# Designing a minibinder for a ProQ/FinO domain-containing protein

Target, from Enterobacteriaceae: MEKVKSLFPHLRAESGGFLPLKIGITNDFAAFLTEHPETELTLDEWSCAISCITTRQVYLLRTAVAGIPRYGLDGLPAGQVSECDAQNARRWLAVREKQKLKMKTMQEQTASTEKIER

Starting binder: SLEKIIKKIKEYIVSFLKSKGISEEQIKSSEKLFDLFAKQADDTPDDITHAAEVFFYMLLMKYGMDSDMDEYMFDIFIFLKKVVKENQ

Predicted complex (target, then binder):
């Protein structure tokens, strides 16, 4: 993640995290590696980093609304967040809320069980 | 330590894949990919567990287990909380 930030600082949002990224930006990074073979970040490392970046809470919130601009490696606008992608972002956010609620319920049940069994 | 946490997460994922009949060759490939995900995380338990969640989600999609997605993701979420607590 730090290597992506260092190579492409213009893709970072001022409020934290990354701007919405261009669809196909991984292909653009593959082309970048051909032009810059000295780069200390492999395509596989890039793909892992992008998967982590695009599933962070701040990124999901940023992409949960359709029409938000996406940005390519050059920092220029390149497409928009589609409604399908915004729905996917909202789905991820909802899954996290469900996990938090389930864990809270499980912790309450575990505490009650330990109290009874002791 | 973070290395113990990473090792335990990897063991969890390997055990899960074996229980689903995934080949040893694919399991070894998945272990290598997890090592890359863990390297991209910041060196904190929260960032390592986030990377593990992302990786596990991708595995469930890859192997067509999305019908049980909510259950499997909850199970690993609980495991990740436990492994962090045990290695503080």
């Amino acid at each position: 993640m730090e290597k992506v930030k260092s190579l492409f600082p213009h893709l970072r949002a001022e409020s934290g995290g990354f701007l919405p990224l261009k669809i196909g930006i991984t292909n653009d990074f593959a082309a970048f590696l051909t032009e810059h073979p000295e780069t200390e970040l492999t395509l596989d490392e890039w793909s892992c980093a992008i998967s982590c970046i695009t599933t962070r809470q701040v990124y999901l919130l940023r992409t949960a609304v359709a029409g938000i601009p996406r940005y390519g490696l050059d920092g220029l606008p390149a497409g928009q967040v589609s409604e399908c992608d915004a729905q996917n972002a909202r789905r991820w956010l909802a899954v996290r809320e469900k996990q938090k609620l389930k864990m809270k319920t499980m912790q309450e049940q575990t505490a009650s069980t330990e109290k009874i069994e002791r | 330590s973070l290395e113990k946490i990473i090792k335990k997460i990897k063991e969890y994922i390997v055990s899960f894949l074996k229980s689903k009949g995934i080949s040893e060759e694919q399991i070894k490939s998945s272990e290598k990919l997890f090592d890359l995900f863990a390297k991209q995380a910041d060196d904190t338990p929260d960032d390592i567990t986030h990377a593990a969640e992302v990786f596990f989600y991708m595995l469930l999609m890859k192997y067509g287990m999305d019908s049980d997605m909510d259950e499997y993701m909850f199970d690993i979420f609980i495991f990740l909380k436990k492994v962090v607590k045990e290695n503080q």

All structures and binding outcomes here are computed predictions, not measurements.

## Contacts on helices 2 and 4

Problem: Binder Leu36 packs against target Asp44 and Cys48, while binder Lys39 and Glu53 graze target Glu45 and Gln99, respectively. What happens with arginine in place of Leu36, asparagine in place of Lys39 and tyrosine in place of Glu53?

Solution: The trio is predicted to be damaging, so the starting binder remains the parent, the best design so far. No reliable complex emerges, and no single substitution can be blamed.

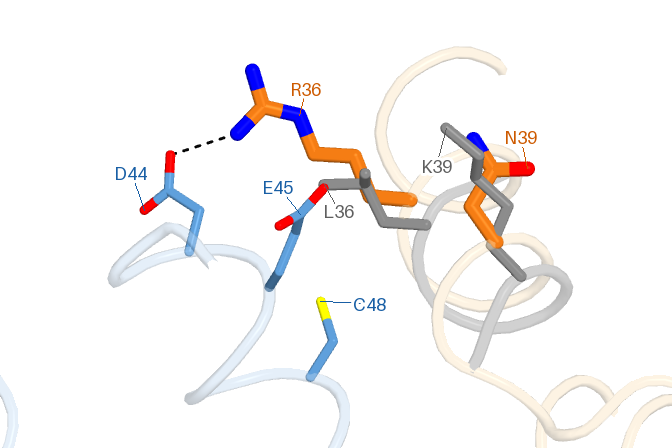
Arginine at 36 and asparagine at 39 near target Asp44, Glu45 and Cys48, with old side chains gray, new ones orange and target residues blue. Here and below, any dashes link polar atoms that lie close in one sampled model; the text counts only contacts that most of the models share.

Problem: What about only glutamate in place of Leu36, beside target Asp44 and Cys48?

Solution: This too is predicted to be damaging, leaving the binder's placement uncertain. Glutamate probably sacrifices hydrophobic packing while bringing negative charge to an acidic patch.

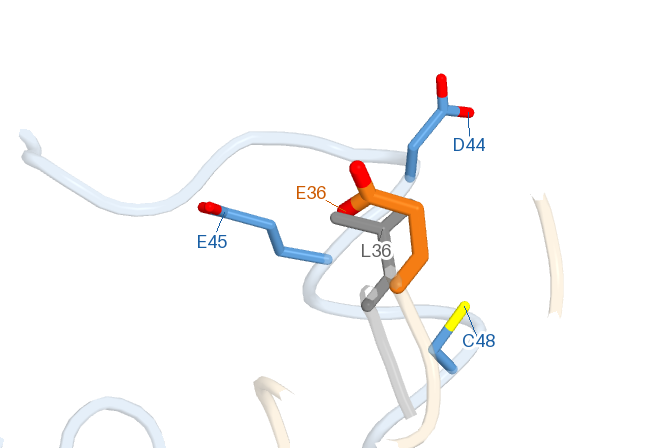
Glutamate at 36 with target Asp44, Glu45 and Cys48.

Problem: Binder Phe77 rests on target Gln99 and Met103. Can histidine serve in place of Phe77?

Solution: The prediction is a damaging change, with no dependable docking. A smaller, more polar ring may cover the methionine poorly.

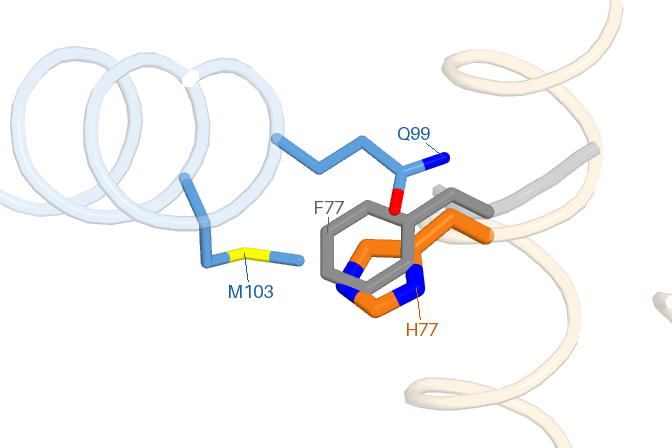
Histidine at 77 with target Gln99 and Met103.

Problem: Binder Gln40 packs on target Glu45, Cys48 and Ala49, and shares a backbone hydrogen bond with target Met1. How does methionine fare in place of Gln40?

Solution: Predicted to be highly advantageous, this mutant becomes the parent. Met40 keeps the backbone bond and touches target Leu41, Glu45 and Ala49, while binder Asp42 gains contact with Met1. A flexible, nonpolar chain likely suits the leucine and alanine better than an amide does.

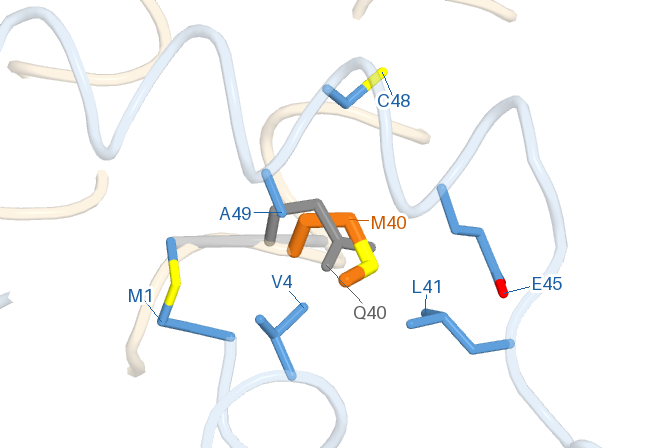
Methionine at 40 among target Met1, Leu41, Glu45, Cys48 and Ala49.

Problem: Binder Phe37 covers target Cys48 and Cys52, binder Asp46 has no steady partner, and binder Tyr57 leans on target Trp92. What follows from methionine in place of Phe37, glutamate in place of Asp46 and histidine in place of Tyr57?

Solution: Together they are predicted to be severely damaging. His57 still meets Trp92 and Glu46 stays unpaired, but Met37 reaches only Cys48. Losing Cys52 may contribute, though this mutant cannot separate the three effects.

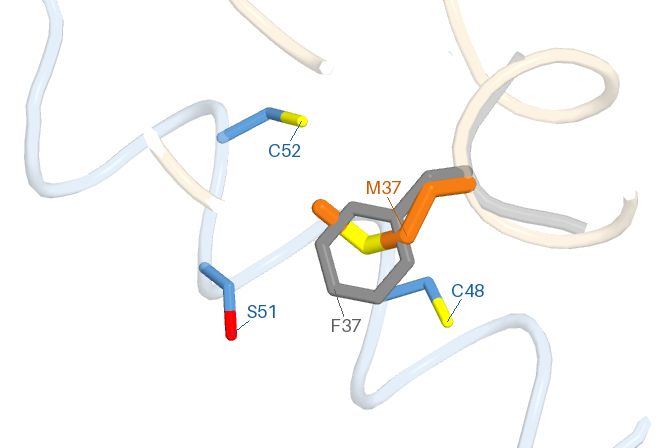
Methionine at 37 facing target Cys48, Ser51 and Cys52.

Problem: Binder Met40 nestles against target Leu41, Glu45 and Ala49. What does asparagine do in place of Met40?

Solution: The modelled effect is strongly damaging. Asn40 retains the Met1 bond and adds another to the backbone of Glu45, but the packing disappears. Filling this space apparently matters more than an extra hydrogen bond.

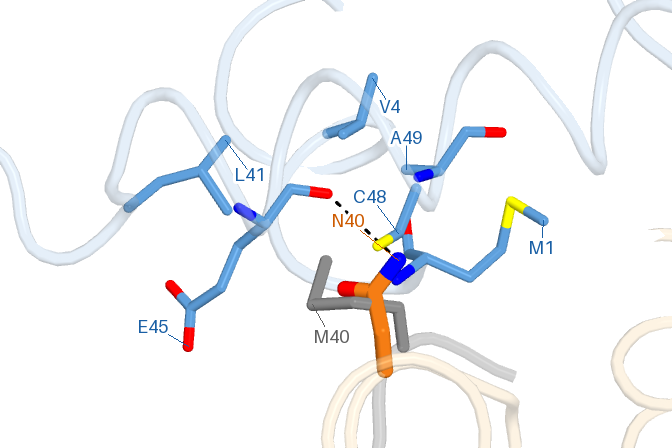
Asparagine at 40 among target Met1, Leu41, Glu45, Cys48 and Ala49.

Problem: How does tyrosine in place of Phe77 affect the binder's contact with target Gln99 and Met103?

Solution: It is predicted to be tolerated, without displacing the parent. Both contacts persist, presumably because tyrosine, unlike histidine, preserves the six-membered ring.

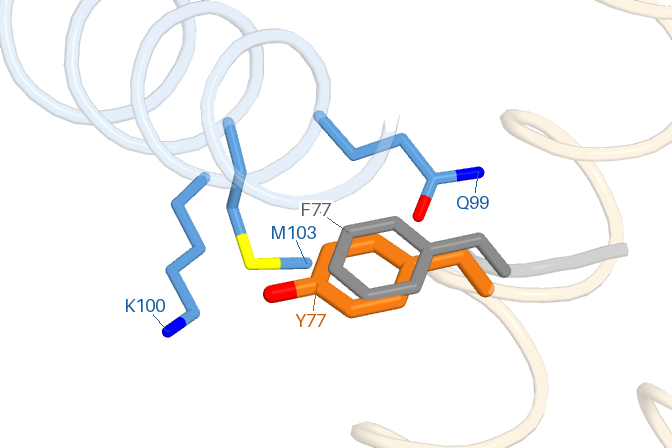
Tyrosine at 77 with target Gln99, Lys100 and Met103.

## Helix 3 and neighboring helix 4

Problem: Binder His50 packs against target Cys52, Thr55 and Arg56, hydrogen-bonding to Thr55 and the Cys52 backbone. Would aspartate work in place of His50?

Solution: Aspartate is predicted to be very damaging, and no credible bound arrangement is found. Although its charge could complement Arg56, it probably cannot reproduce the ring's combination of packing and hydrogen bonding.

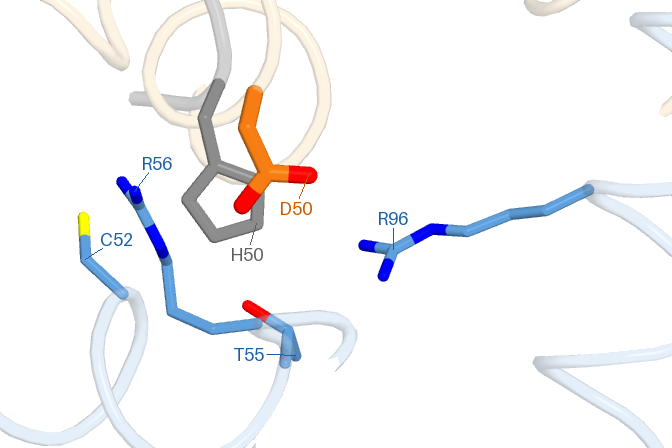
Aspartate at 50, overlaid on the parent's pose, near target Cys52, Thr55, Arg56 and Arg96.

Problem: Binder Asp70 makes no lasting contact with the target. Does glutamate in place of Asp70 matter?

Solution: The substitution is predicted to be advantageous and is carried forward. Glu70 packs against target Lys98 and forms a salt bridge with it. One extra methylene seems to bring the same charge within reach.

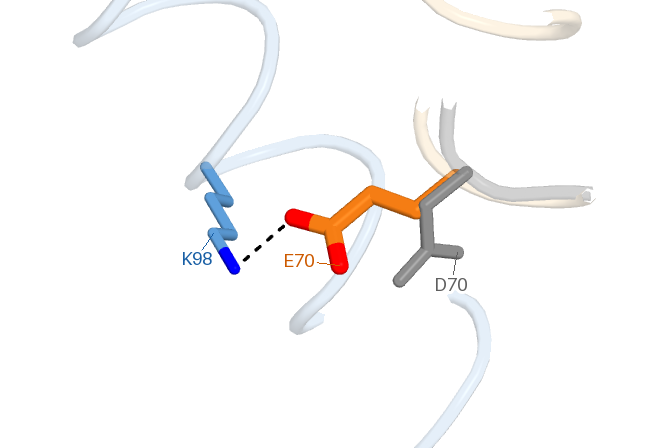
Glutamate at 70 beside target Lys98.

Problem: With Glu70 in the binder, how does tyrosine now fare in place of Phe77, against target Gln99 and Met103?

Solution: Again the prediction is neutral, and the parent stands. The same two contacts remain, suggesting that the hydroxyl adds little.

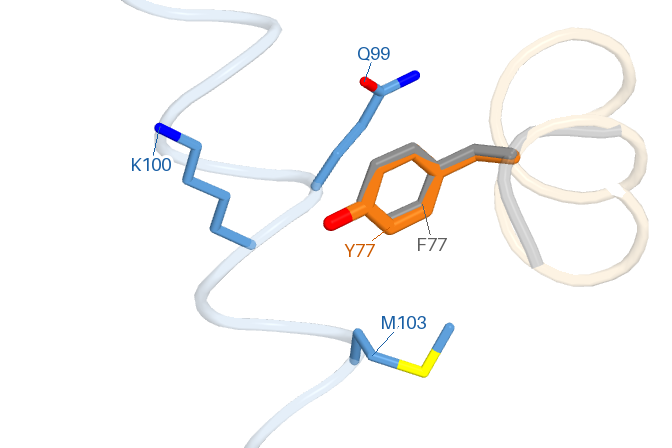
Tyrosine at 77 near target Gln99, Lys100 and Met103.

Problem: Binder Thr49 has no consistent target partner. What comes of methionine in place of Thr49?

Solution: Methionine is predicted to be tolerated but is not kept. It finds no partner either, which may explain the indifference, although binder Asp46 loses a salt bridge to target Arg56.

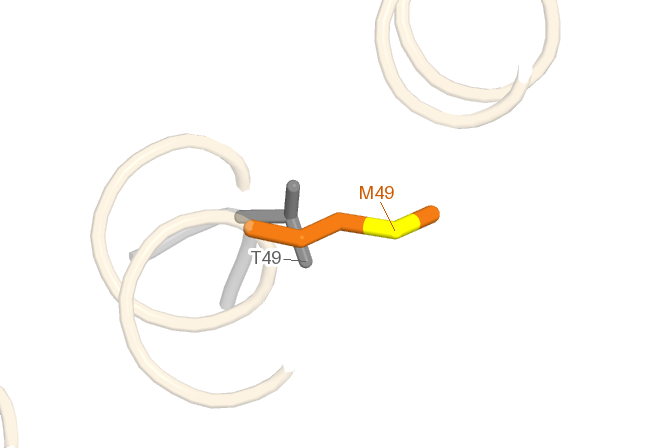
Methionine at 49, with no target residue close enough to draw.

Problem: In this parent, binder Lys81 only brushes target Met103. What is the effect of asparagine in place of Lys81?

Solution: Predicted binding hardly changes, so lysine stays. Asn81 packs on Met103 and binder Phe77 gains contact with target Lys100, but these additions appear to count for little.

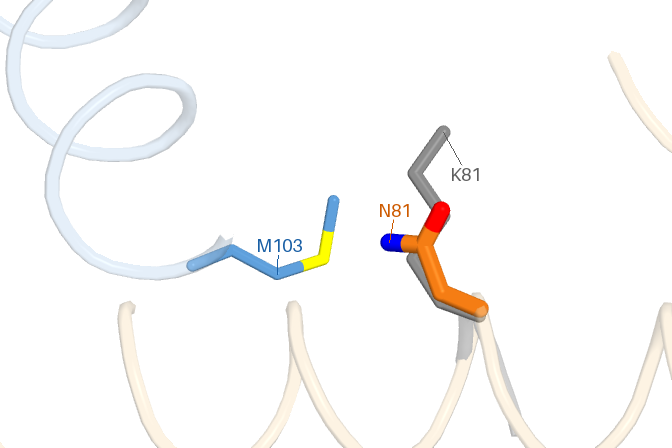
Asparagine at 81 beside target Met103.

Problem: Binder Tyr57 touches target Trp92, binder Met58 lacks a steady contact, and binder Phe77 meets target Gln99 and Met103. What results from histidine in place of Tyr57, glutamine in place of Met58 and tyrosine in place of Phe77?

Solution: This combination is predicted to be advantageous and becomes the parent. Both new rings keep their predecessors' partners, and Gln58 hydrogen-bonds to target Ser51. That bond is a plausible source of the gain, since Tyr77 alone was neutral, but neither Gln58 nor His57 is tested separately.

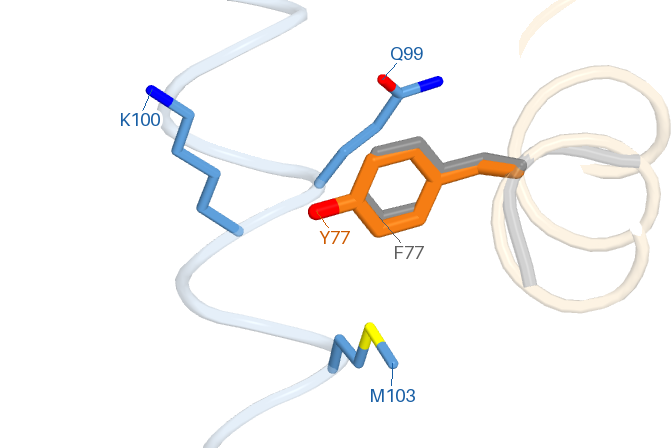
Tyrosine at 77 in the triple mutant, with target Gln99, Lys100 and Met103.

## The cysteine patch and surrounding charges

Problem: Binder Phe37 spans target Cys48 and Cys52. Can leucine do that job in place of Phe37?

Solution: The predictions mark leucine as damaging. Like methionine earlier, it touches only Cys48, and the salt bridge from binder Asp46 to target Arg56 also goes. Covering both cysteines seems to take a broad ring.

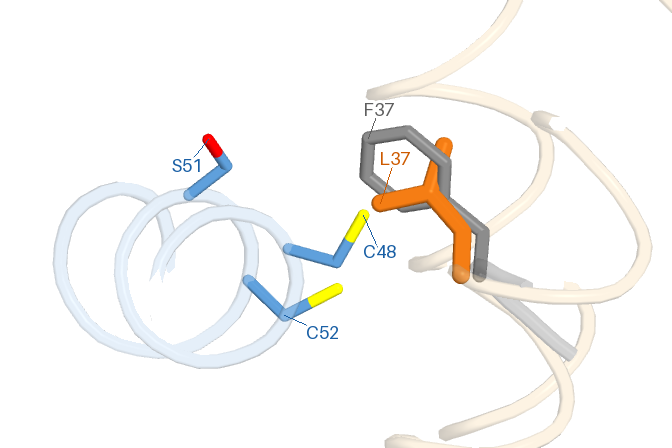
Leucine at 37 facing target Cys48, Ser51 and Cys52.

Problem: Binder Asp42, in a loop, lies near the like-charged target Glu2 and forms a salt bridge with target Lys5. What about histidine in place of Asp42?

Solution: A heavily damaging effect is predicted, with no trustworthy pose. Losing the Lys5 pairing may outweigh any relief from repulsion, or the loop may need aspartate's shape.

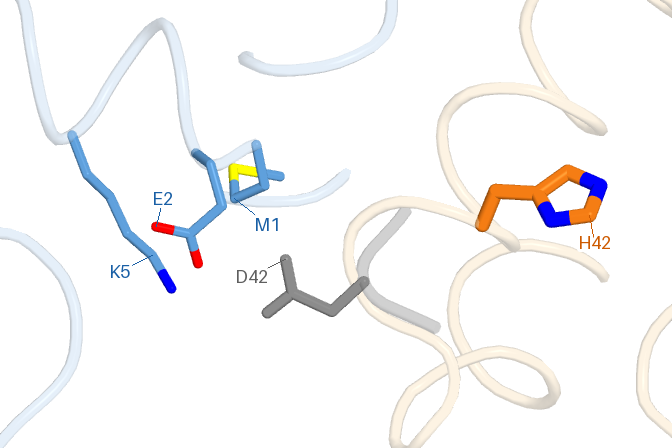
Histidine at 42, overlaid on the parent's pose, near target Met1, Glu2 and Lys5.

Problem: Binder Asp47 forms a salt bridge with target Arg56. What happens with glycine in place of Asp47?

Solution: Glycine is predicted to be tolerated, though the parent is retained. Gly47 scarcely reaches Arg56, but binder Asp42 now pairs with that arginine, perhaps compensating.

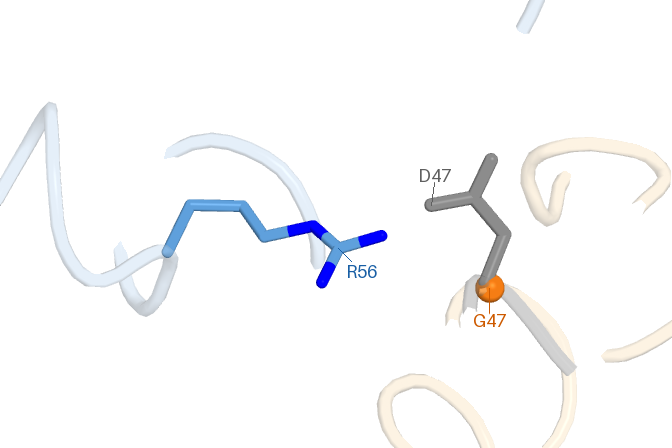
Glycine at 47 near target Arg56.

Problem: Binder Ala51 and Glu53 lightly touch target Cys52 and Gln99, respectively, and binder Lys81 now packs on target Met103. How does a mutant fare with isoleucine in place of Ala51, glycine in place of Glu53 and arginine in place of Lys81?

Solution: The set is predicted to be badly damaging, yielding no convincing complex. Isoleucine could crowd Cys52 and glycine could loosen helix 3, but the cause is unresolved.

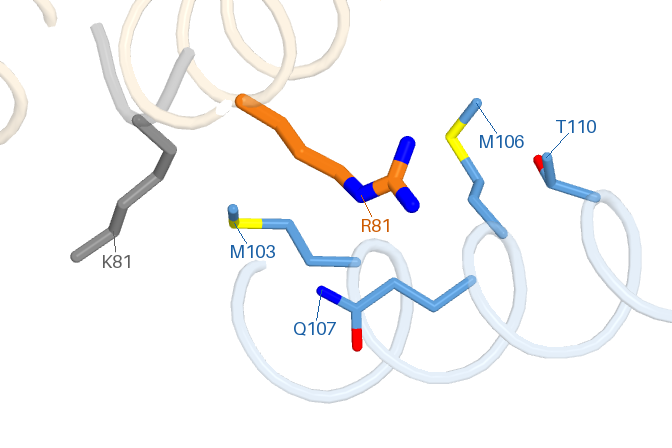
Arginine at 81 near target Met103, Met106, Gln107 and Thr110.

## The whole interface

The best design carries Met40, His57, Gln58, Glu70 and Tyr77. Its interface is confidently modelled, and it is predicted to bind far better than the starting binder.

Final binder: SLEKIIKKIKEYIVSFLKSKGISEEQIKSSEKLFDLFAKMADDTPDDITHAAEVFFHQLLMKYGMDSDMEEYMFDIYIFLKKVVKENQ

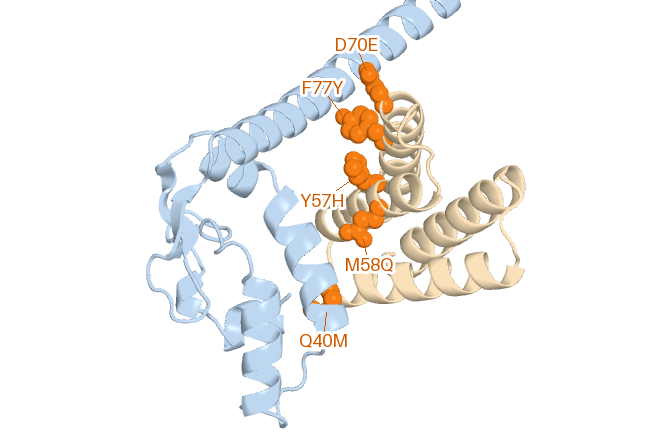
The final complex, with the target pale blue, the binder pale orange and side chains that differ from the start as orange spheres.

On helix 2, the predictions favor hydrophobic side chains: leucine at 36 against target Cys48, phenylalanine at 37 across Cys48 and Cys52, and methionine at 40 against Leu41 and Ala49. On helix 3, they favor histidine at 50 for target Cys52 and Thr55, with a ring at 57 on Trp92 and possibly glutamine at 58 for Ser51.

On helix 4, phenylalanine or tyrosine at 77 suits target Met103, which binder Phe74 and Ile78 also cover, though those two are untested. Acids are favored at 42 and 70, reaching target Lys5 and Lys98. Binder positions 47, 49 and 81 allow some latitude.

The predictions argue against glutamate at 36, leucine at 37, asparagine at 40, aspartate at 50 and histidine at 42 or 77.